# Substitutions in a minibinder for a Sphingomonas hemerythrin-like protein

The target is a hemerythrin-like domain-containing protein from an unclassified Sphingomonas.

Target sequence: MIERSTLSDEHAAILEIAGAILDIIAQPDFDVILAIKMRWRLGHALAVHLAKEDKIIYPRLKQQGNAQVADLAQRFEREMGGLSVEYQRYMVAWAGESIRADRDAFRADTRRILSLLALRVEREEAELYPMYEATGETAAVTGGHLAPPFAKSG

Starting minibinder: MSKRIEQFVKNMIINAREAYKEEELTDDEFLKKVIKELKEDAEYYDDEYEEMVVRVIKKVINS

All structures and effects on binding here are computational judgments, with nothing measured.

## Mutant 1

Q: What do R4K and Y44D do to the starting design, our initial template?

A: They are predicted to impair binding. In helix 1, Lys4 keeps the salt bridge to target Asp54 but loses arginine's hydrogen bond to the target's Glu77 backbone and its contact with Gly81. Loop residue Asp44 gives up tyrosine's packing on target Lys52 and puts negative charge near target Glu10. Either change could be responsible.

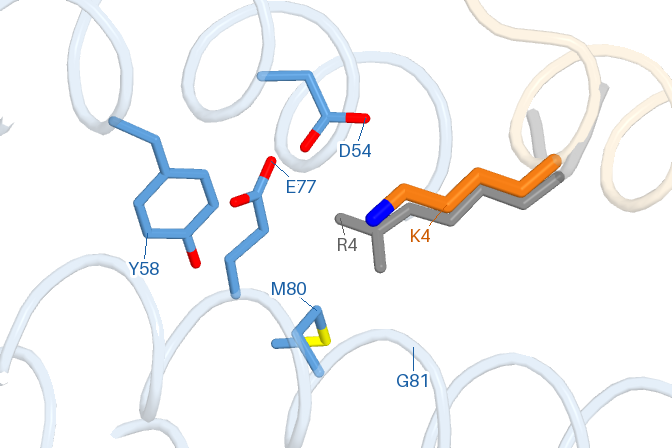
R4K near target Asp54, Glu77 and Gly81, with the old side chain gray, the new one orange and target residues blue. The close-ups each come from a single predicted structure, whose polar contacts are dashed; the text goes by what most predictions agree on, which may be fewer bonds.

## Mutant 2

Q: How does the template respond to N11K and E43S?

A: The pair is predicted to improve binding and becomes the template. In helix 1, Lys11 keeps asparagine's hydrogen bond to target Gln88, while its longer chain lies against the target's Gln88 and Val92 in place of Met91. Loop position 43 has no stable contact before or after. Lysine's reach may help, but neither substitution is tested alone.

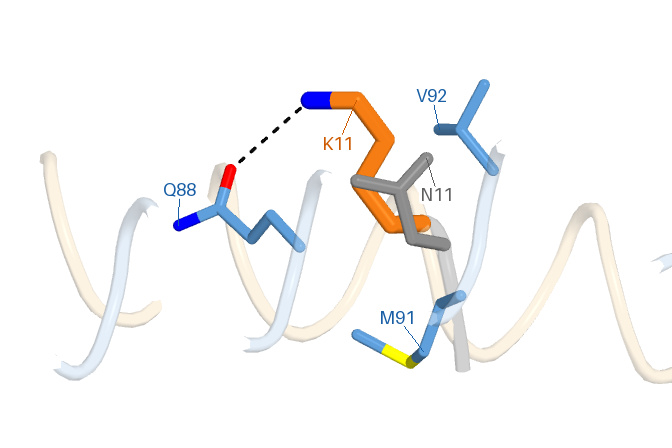
N11K beside target Gln88, Met91 and Val92.

## Mutant 3

Q: What happens with I5F, Q7L, F8L and Y44D together?

A: They are predicted to impair binding severely, and the mutant cannot be placed reliably. In the template, Ile5 rests on target Leu50 and Ala51, Gln7 grazes target Gln88, and Tyr44 meets target Glu10. Phe8 fills a largely hydrophobic patch including target Leu46, Leu50 and Tyr87. Leucine may underfill it, though the other substitutions could also be at fault.

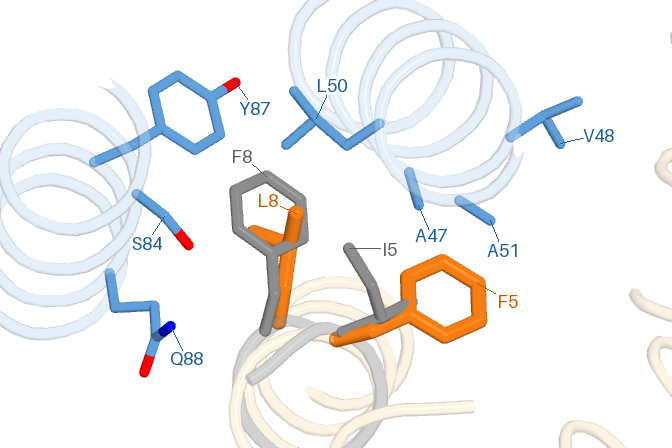
F8L and I5F near target Ala47, Leu50, Ala51 and Tyr87.

## Mutant 4

Q: What is the effect of M12V?

A: It is predicted to be helpful and joins the template. In helix 1, Val12 retains methionine's contacts with target Trp40, Gly43 and Met91, but not His44. Binder Tyr20 gains packing on target Trp40, while binder Ile13 and Phe8 lose it on target Trp40 and Gly43, respectively. A compact side chain may let the helix settle better here.

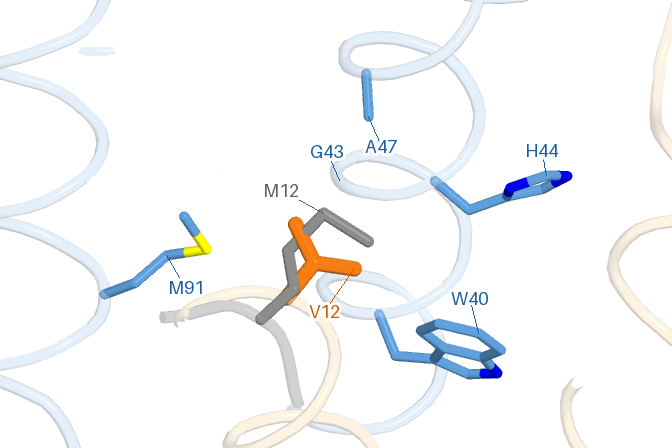
M12V among target Trp40, Gly43, His44 and Met91.

## Mutant 5

Q: How does Y45W fare?

A: The substitution is predicted to be harmful. Loop residue Tyr45 has no lasting target contact, and tryptophan only brushes target His44. Binder Phe8 loses target Leu50 but gains Gly43, and binder Val12 and Leu38 pick up target His44 and Trp40, respectively. These mixed shifts do not clearly explain the result.

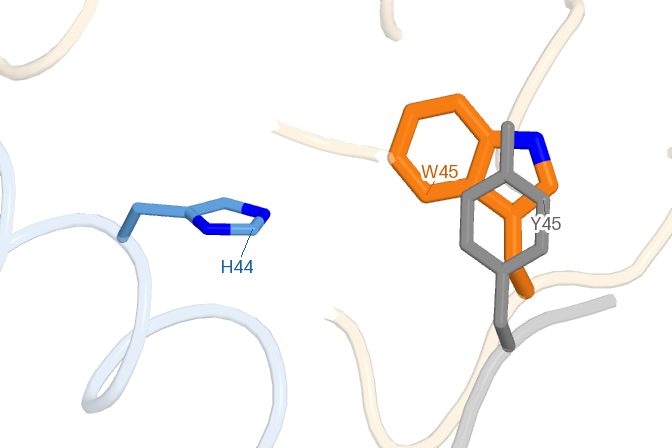
Y45W near target His44.

## Mutant 6

Q: What follows from N15Q with Y49F?

A: This combination is predicted to impair binding. In helix 1, Gln15 preserves the hydrogen bond to target Arg39 and adds packing on the target's Arg39 and Met91. In helix 3, Phe49 covers target Ala47, Val48 and Ala51 just as tyrosine does. Target Trp40 trades binder Tyr20 for binder Ile13 and Leu38. The contacts show no obvious cause.

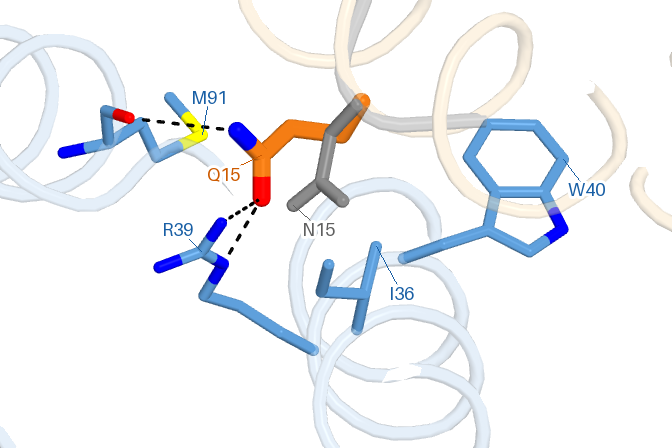
N15Q near target Arg39, Trp40 and Met91.

## Mutant 7

Q: What comes of combining I13M, A16V, E37Y and D46Q?

A: The set is predicted to be very harmful, leaving no dependable bound arrangement. In the template, Ile13 skims target Trp40, Ala16 sits against it, and Glu37 in helix 2 hydrogen-bonds to it. Loop residue Asp46 pairs with target Lys55. Added bulk may crowd the tryptophan, and neutral glutamine cannot form a salt bridge, but the effects cannot be separated.

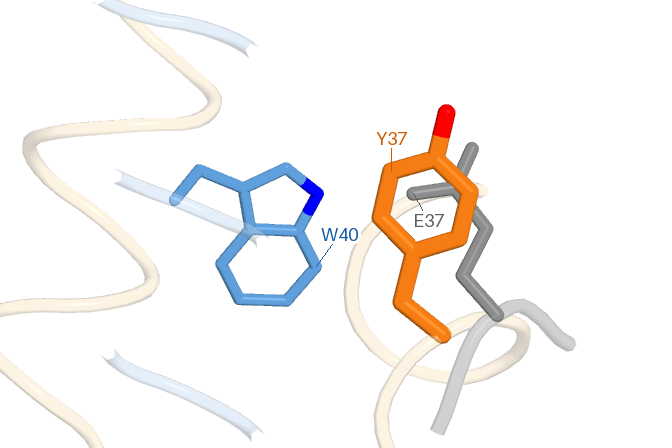
E37Y beside target Trp40, with the mutant laid onto the template's pose.

## Mutant 8

Q: Where do V12F and N15Q lead?

A: Together they are predicted to impair binding greatly, and no trustworthy pose emerges. The template's Val12 nestles against target Trp40, Gly43 and Met91, while its Asn15 hydrogen-bonds to target Arg39. Mutant 6 holds its pose with Gln15, so suspicion falls on Phe12, whose ring may be too large for a spot that favors valine over methionine.

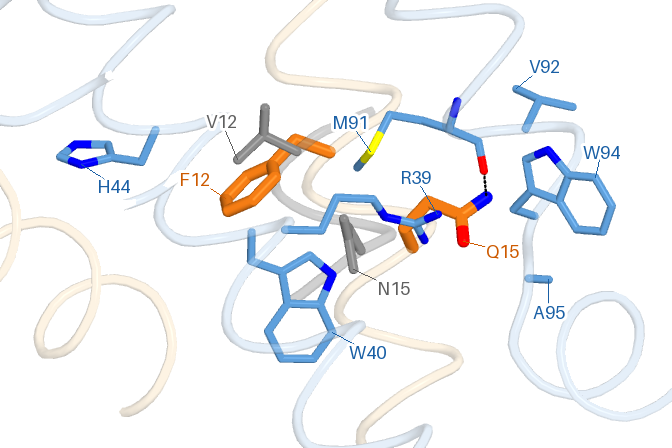
V12F and N15Q near target Arg39, Trp40, His44 and Met91.

## Mutant 9

Q: What do F8Y, A19I, D46E and Y49F do?

A: They are predicted to be strongly harmful, and the mutant's position on the target is uncertain. They add a hydroxyl in Phe8's hydrophobic patch, enlarge Ala19 against target Ile36 and Lys37, lengthen the acid paired with target Lys55, and remove a hydroxyl near target Val48. Crowding along helix 1 is plausible but unproven.

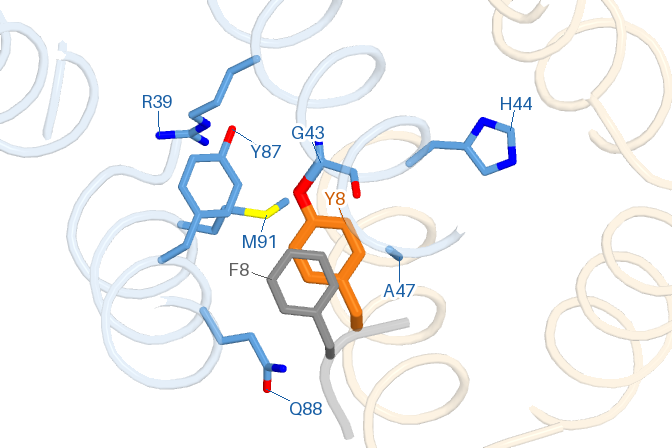
F8Y among target Gly43, Ala47, Tyr87 and Met91.

## Mutant 10

Q: How do E18K and E23D affect the template?

A: These helix 1 substitutions are predicted to impair binding sharply. Glu18 lies against target Ile36 and hydrogen-bonds to the target's Gly96 backbone, whereas Lys18 merely grazes target Ala95. Asp23 keeps the salt bridge to target Lys37. Binder Glu22 gains one to target Arg100, but binder Lys11 loses its hydrogen bond to target Gln88. The charge reversal seems the likelier cause, since lysine cannot accept a hydrogen bond as glutamate can.

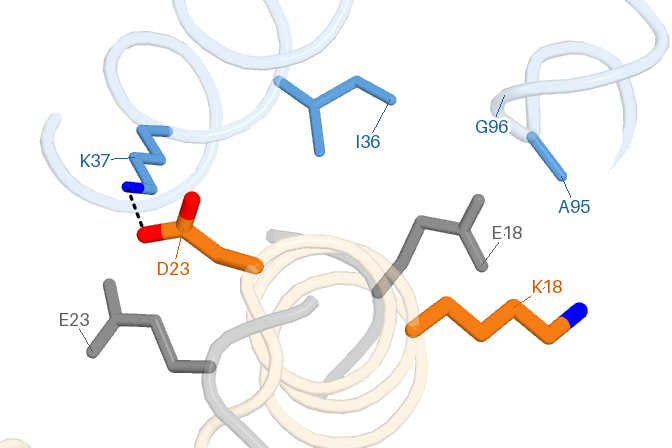
E18K and E23D near target Ile36, Lys37, Ala95 and Gly96.

## Mutant 11

Q: What results from A42S and Y49W?

A: The pair is predicted to be harmless but no real gain, so the template stays. Loop residue Ser42 loses alanine's faint touch on target His44. Trp49 keeps tyrosine's packing and adds a hydrogen bond to that histidine. However, binder Asp46 and Glu48 lose their salt bridges to target Lys55, and binder Arg4 loses its hydrogen bond to target Glu77. Gains and losses may cancel.

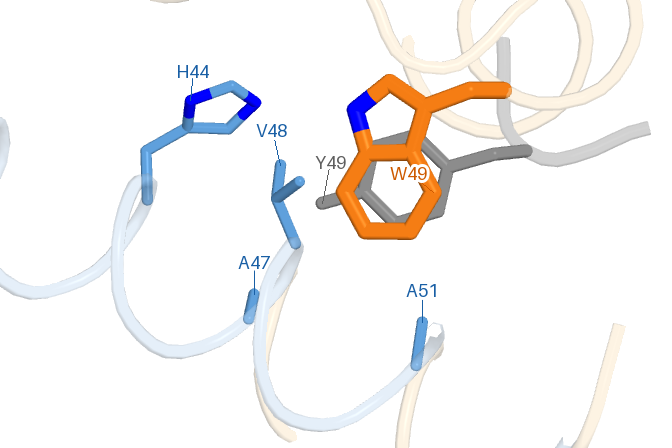
Y49W near target His44, Ala47, Val48 and Ala51.

## Mutant 12

Q: What is the outcome of Q7E, L38M, Y45W and Y49F?

A: They are predicted to improve binding, and all enter the template. In helix 2, Met38 loses leucine's backbone hydrogen bond to target His44 but spans the target's Trp40 and His44. Phe49 keeps target Val48 and Ala51 while leaving Ala47. Position 7 still only brushes target Gln88, and position 45 has no stable partner. Binder Val12, Glu18 and Ala42 gain packing on target His44, Ala95 and Val48, respectively.

Flexible methionine may suit the target's aromatic rings, though no substitution earns sole credit. Y45W alone is predicted to be harmful in mutant 5, so it may be a passenger or depend on context.

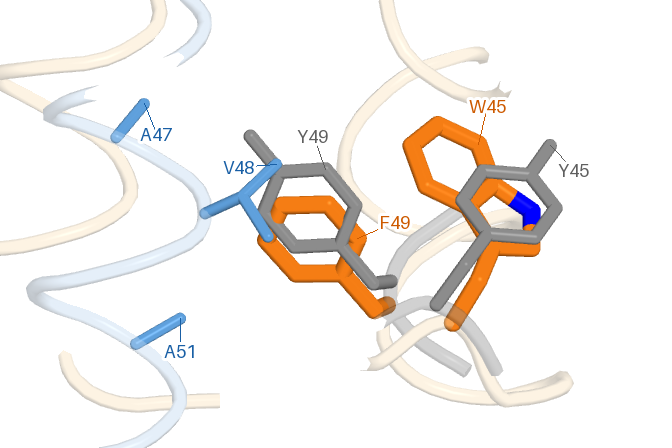
Y49F and Y45W, with target Ala47, Val48 and Ala51.

## Mutant 13

Q: How do F8Y and E48F fare together?

A: They are predicted to be harmful. Tyr8 keeps most of phenylalanine's packing, loses target Ser84 and hydrogen-bonds to the target's Gly43 backbone. In helix 3, Phe48 forfeits glutamate's salt bridge to target Lys55 and finds no replacement. The lost charge pair, the cost of burying a hydroxyl, or both may outweigh the new bond.

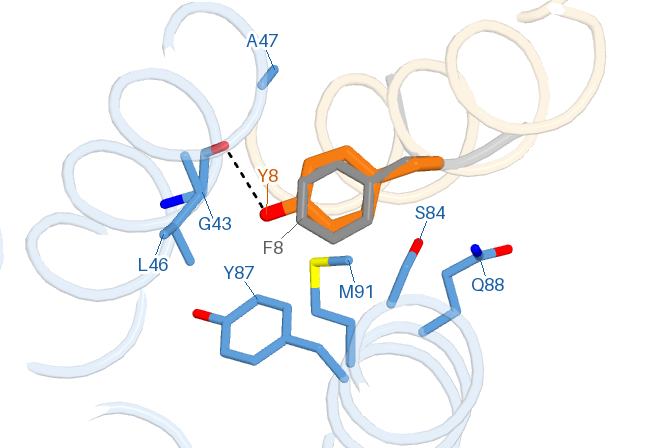
F8Y among target Gly43, Leu46, Ser84 and Tyr87.

## Mutant 14

Q: What does I5L do?

A: It is predicted to be harmless, leaving binding about the same, and is not kept. In helix 1, Ile5 touches target Leu50, Ala51 and Asp54, while Leu5 reaches only Ala51. Binder Phe8 also loses target Met91. This position apparently tolerates a differently branched hydrophobic side chain of the same size.

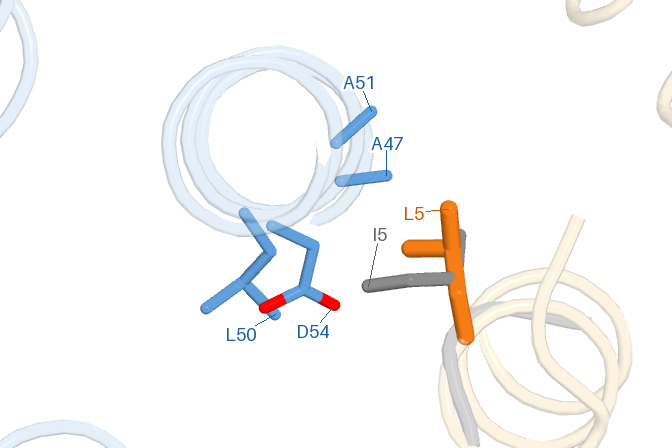
I5L near target Leu50, Ala51 and Asp54.

## Mutant 15

Q: What is the effect of E37D?

A: Predicted binding hardly changes, and the template stands. The shorter Asp37 loses glutamate's hydrogen bond to target Trp40 and only skims that ring and target His44. Binder Glu23 also loses its salt bridge to target Lys37. These polar links seem to contribute little, perhaps because water competes for them.

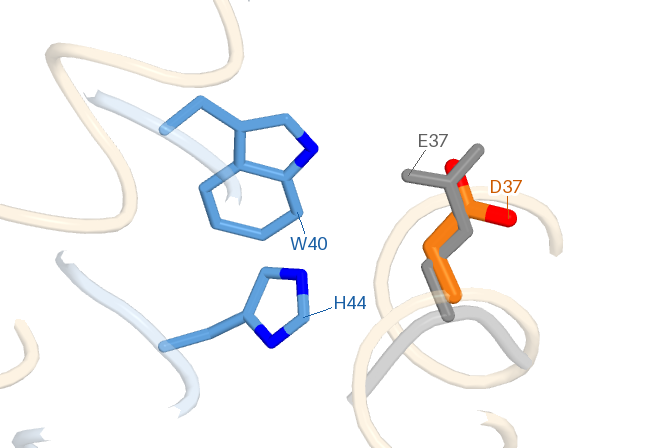
E37D near target Trp40 and His44.

## Mutant 16

Q: What happens with N15F and S43A?

A: The mutant is predicted to impair binding heavily. Phe15 exchanges asparagine's hydrogen bond to target Arg39 and contact with target Trp40 for packing on target Met91 and Val92. In this template, Ser43 hydrogen-bonds to target Glu10 and Lys52, whereas Ala43 simply rests on Glu10. Binder Arg4 also loses its hydrogen bond to target Glu77. The added nonpolar contact evidently fails to replace the polar ones.

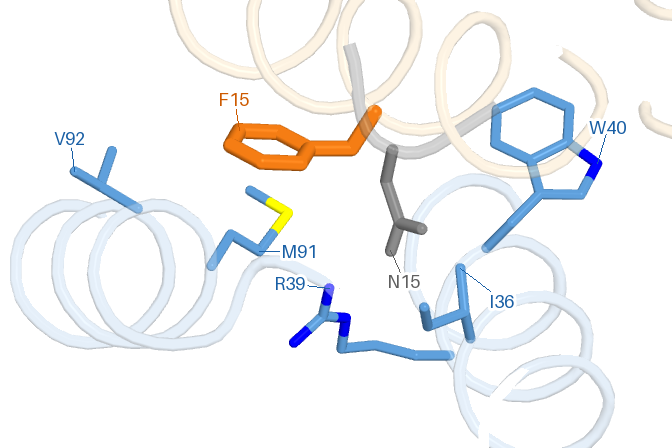
N15F near target Arg39, Trp40, Met91 and Val92.

## Mutant 17

Q: How does the template respond to E7R, E18A, Y20L and M38W?

A: The group is predicted to be harmful. Arg7, like glutamate, scarcely reaches target Gln88. Ala18 loses all of glutamate's contacts, including the hydrogen bond to target Gly96. Leu20 keeps target Trp40 but drops Lys37. Trp38 hydrogen-bonds to the target's His44 backbone and extends to its Ala47 and Val48, yet leaves target Trp40, as do binder Val12 and the hydrogen bond from binder Glu37. A looser hold on the target's Trp40 and Gly96 could explain the decline.

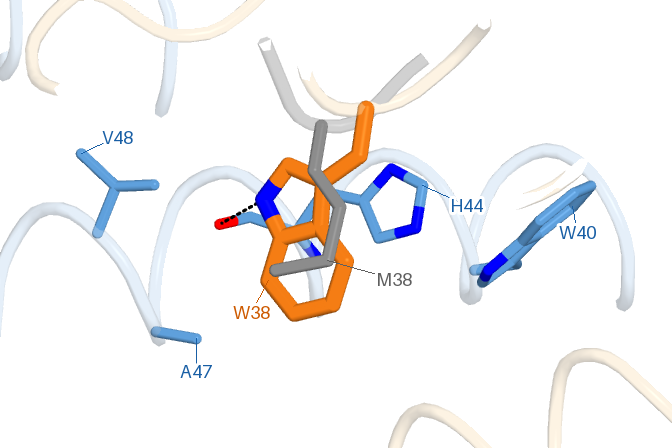
M38W near target Trp40, His44, Ala47 and Val48.

## The resulting design

Mutant 12 is the best overall and is predicted to bind far better than the start. It carries Q7E, N11K, M12V, L38M, E43S, Y45W and Y49F.

Final sequence: MSKRIEEFVKKVIINAREAYKEEELTDDEFLKKVIKEMKEDASYWDDEFEEMVVRVIKKVINS

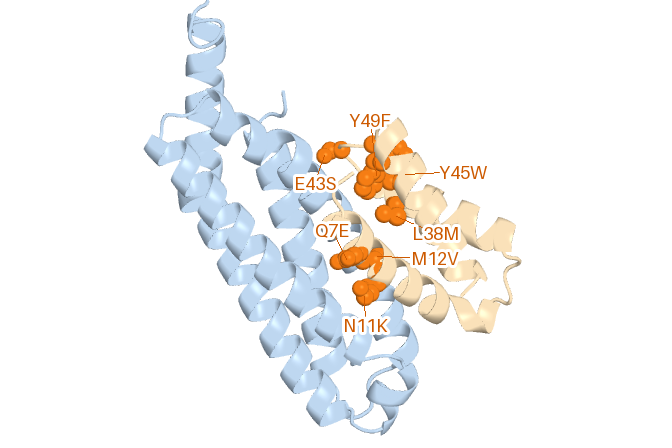
The final complex, with the target pale blue, the binder pale orange and side chains that differ from the start as orange spheres.

## What this target wants

The predictions favor a hydrophobic core along binder helix 1. Phe8 fills the patch around target Leu46, Leu50 and Tyr87, compact Val12 fits beside target Trp40 and Gly43, and position 5 accepts isoleucine or leucine. Binder Ala16, Tyr20, Val34 and Met38 surround target Trp40, while Phe49 covers target Val48 and Ala51.

Around this core, they favor polar binder residues of suitable reach: Arg4 for target Asp54 and Glu77, Lys11 for target Gln88, Asn15 for target Arg39, Glu18 for the target's Gly96 backbone, Ser43 for target Glu10 and Lys52, and acids at 46 and 48 for target Lys55. Binder position 37 accepts either acid.

They disfavor replacing binder Phe8, Asn15 or Glu18, enlarging positions 12, 16 or 19, and putting aspartate at 44 near target Glu10. These cautions rest on combined substitutions, so they are less certain than the preference for valine at 12.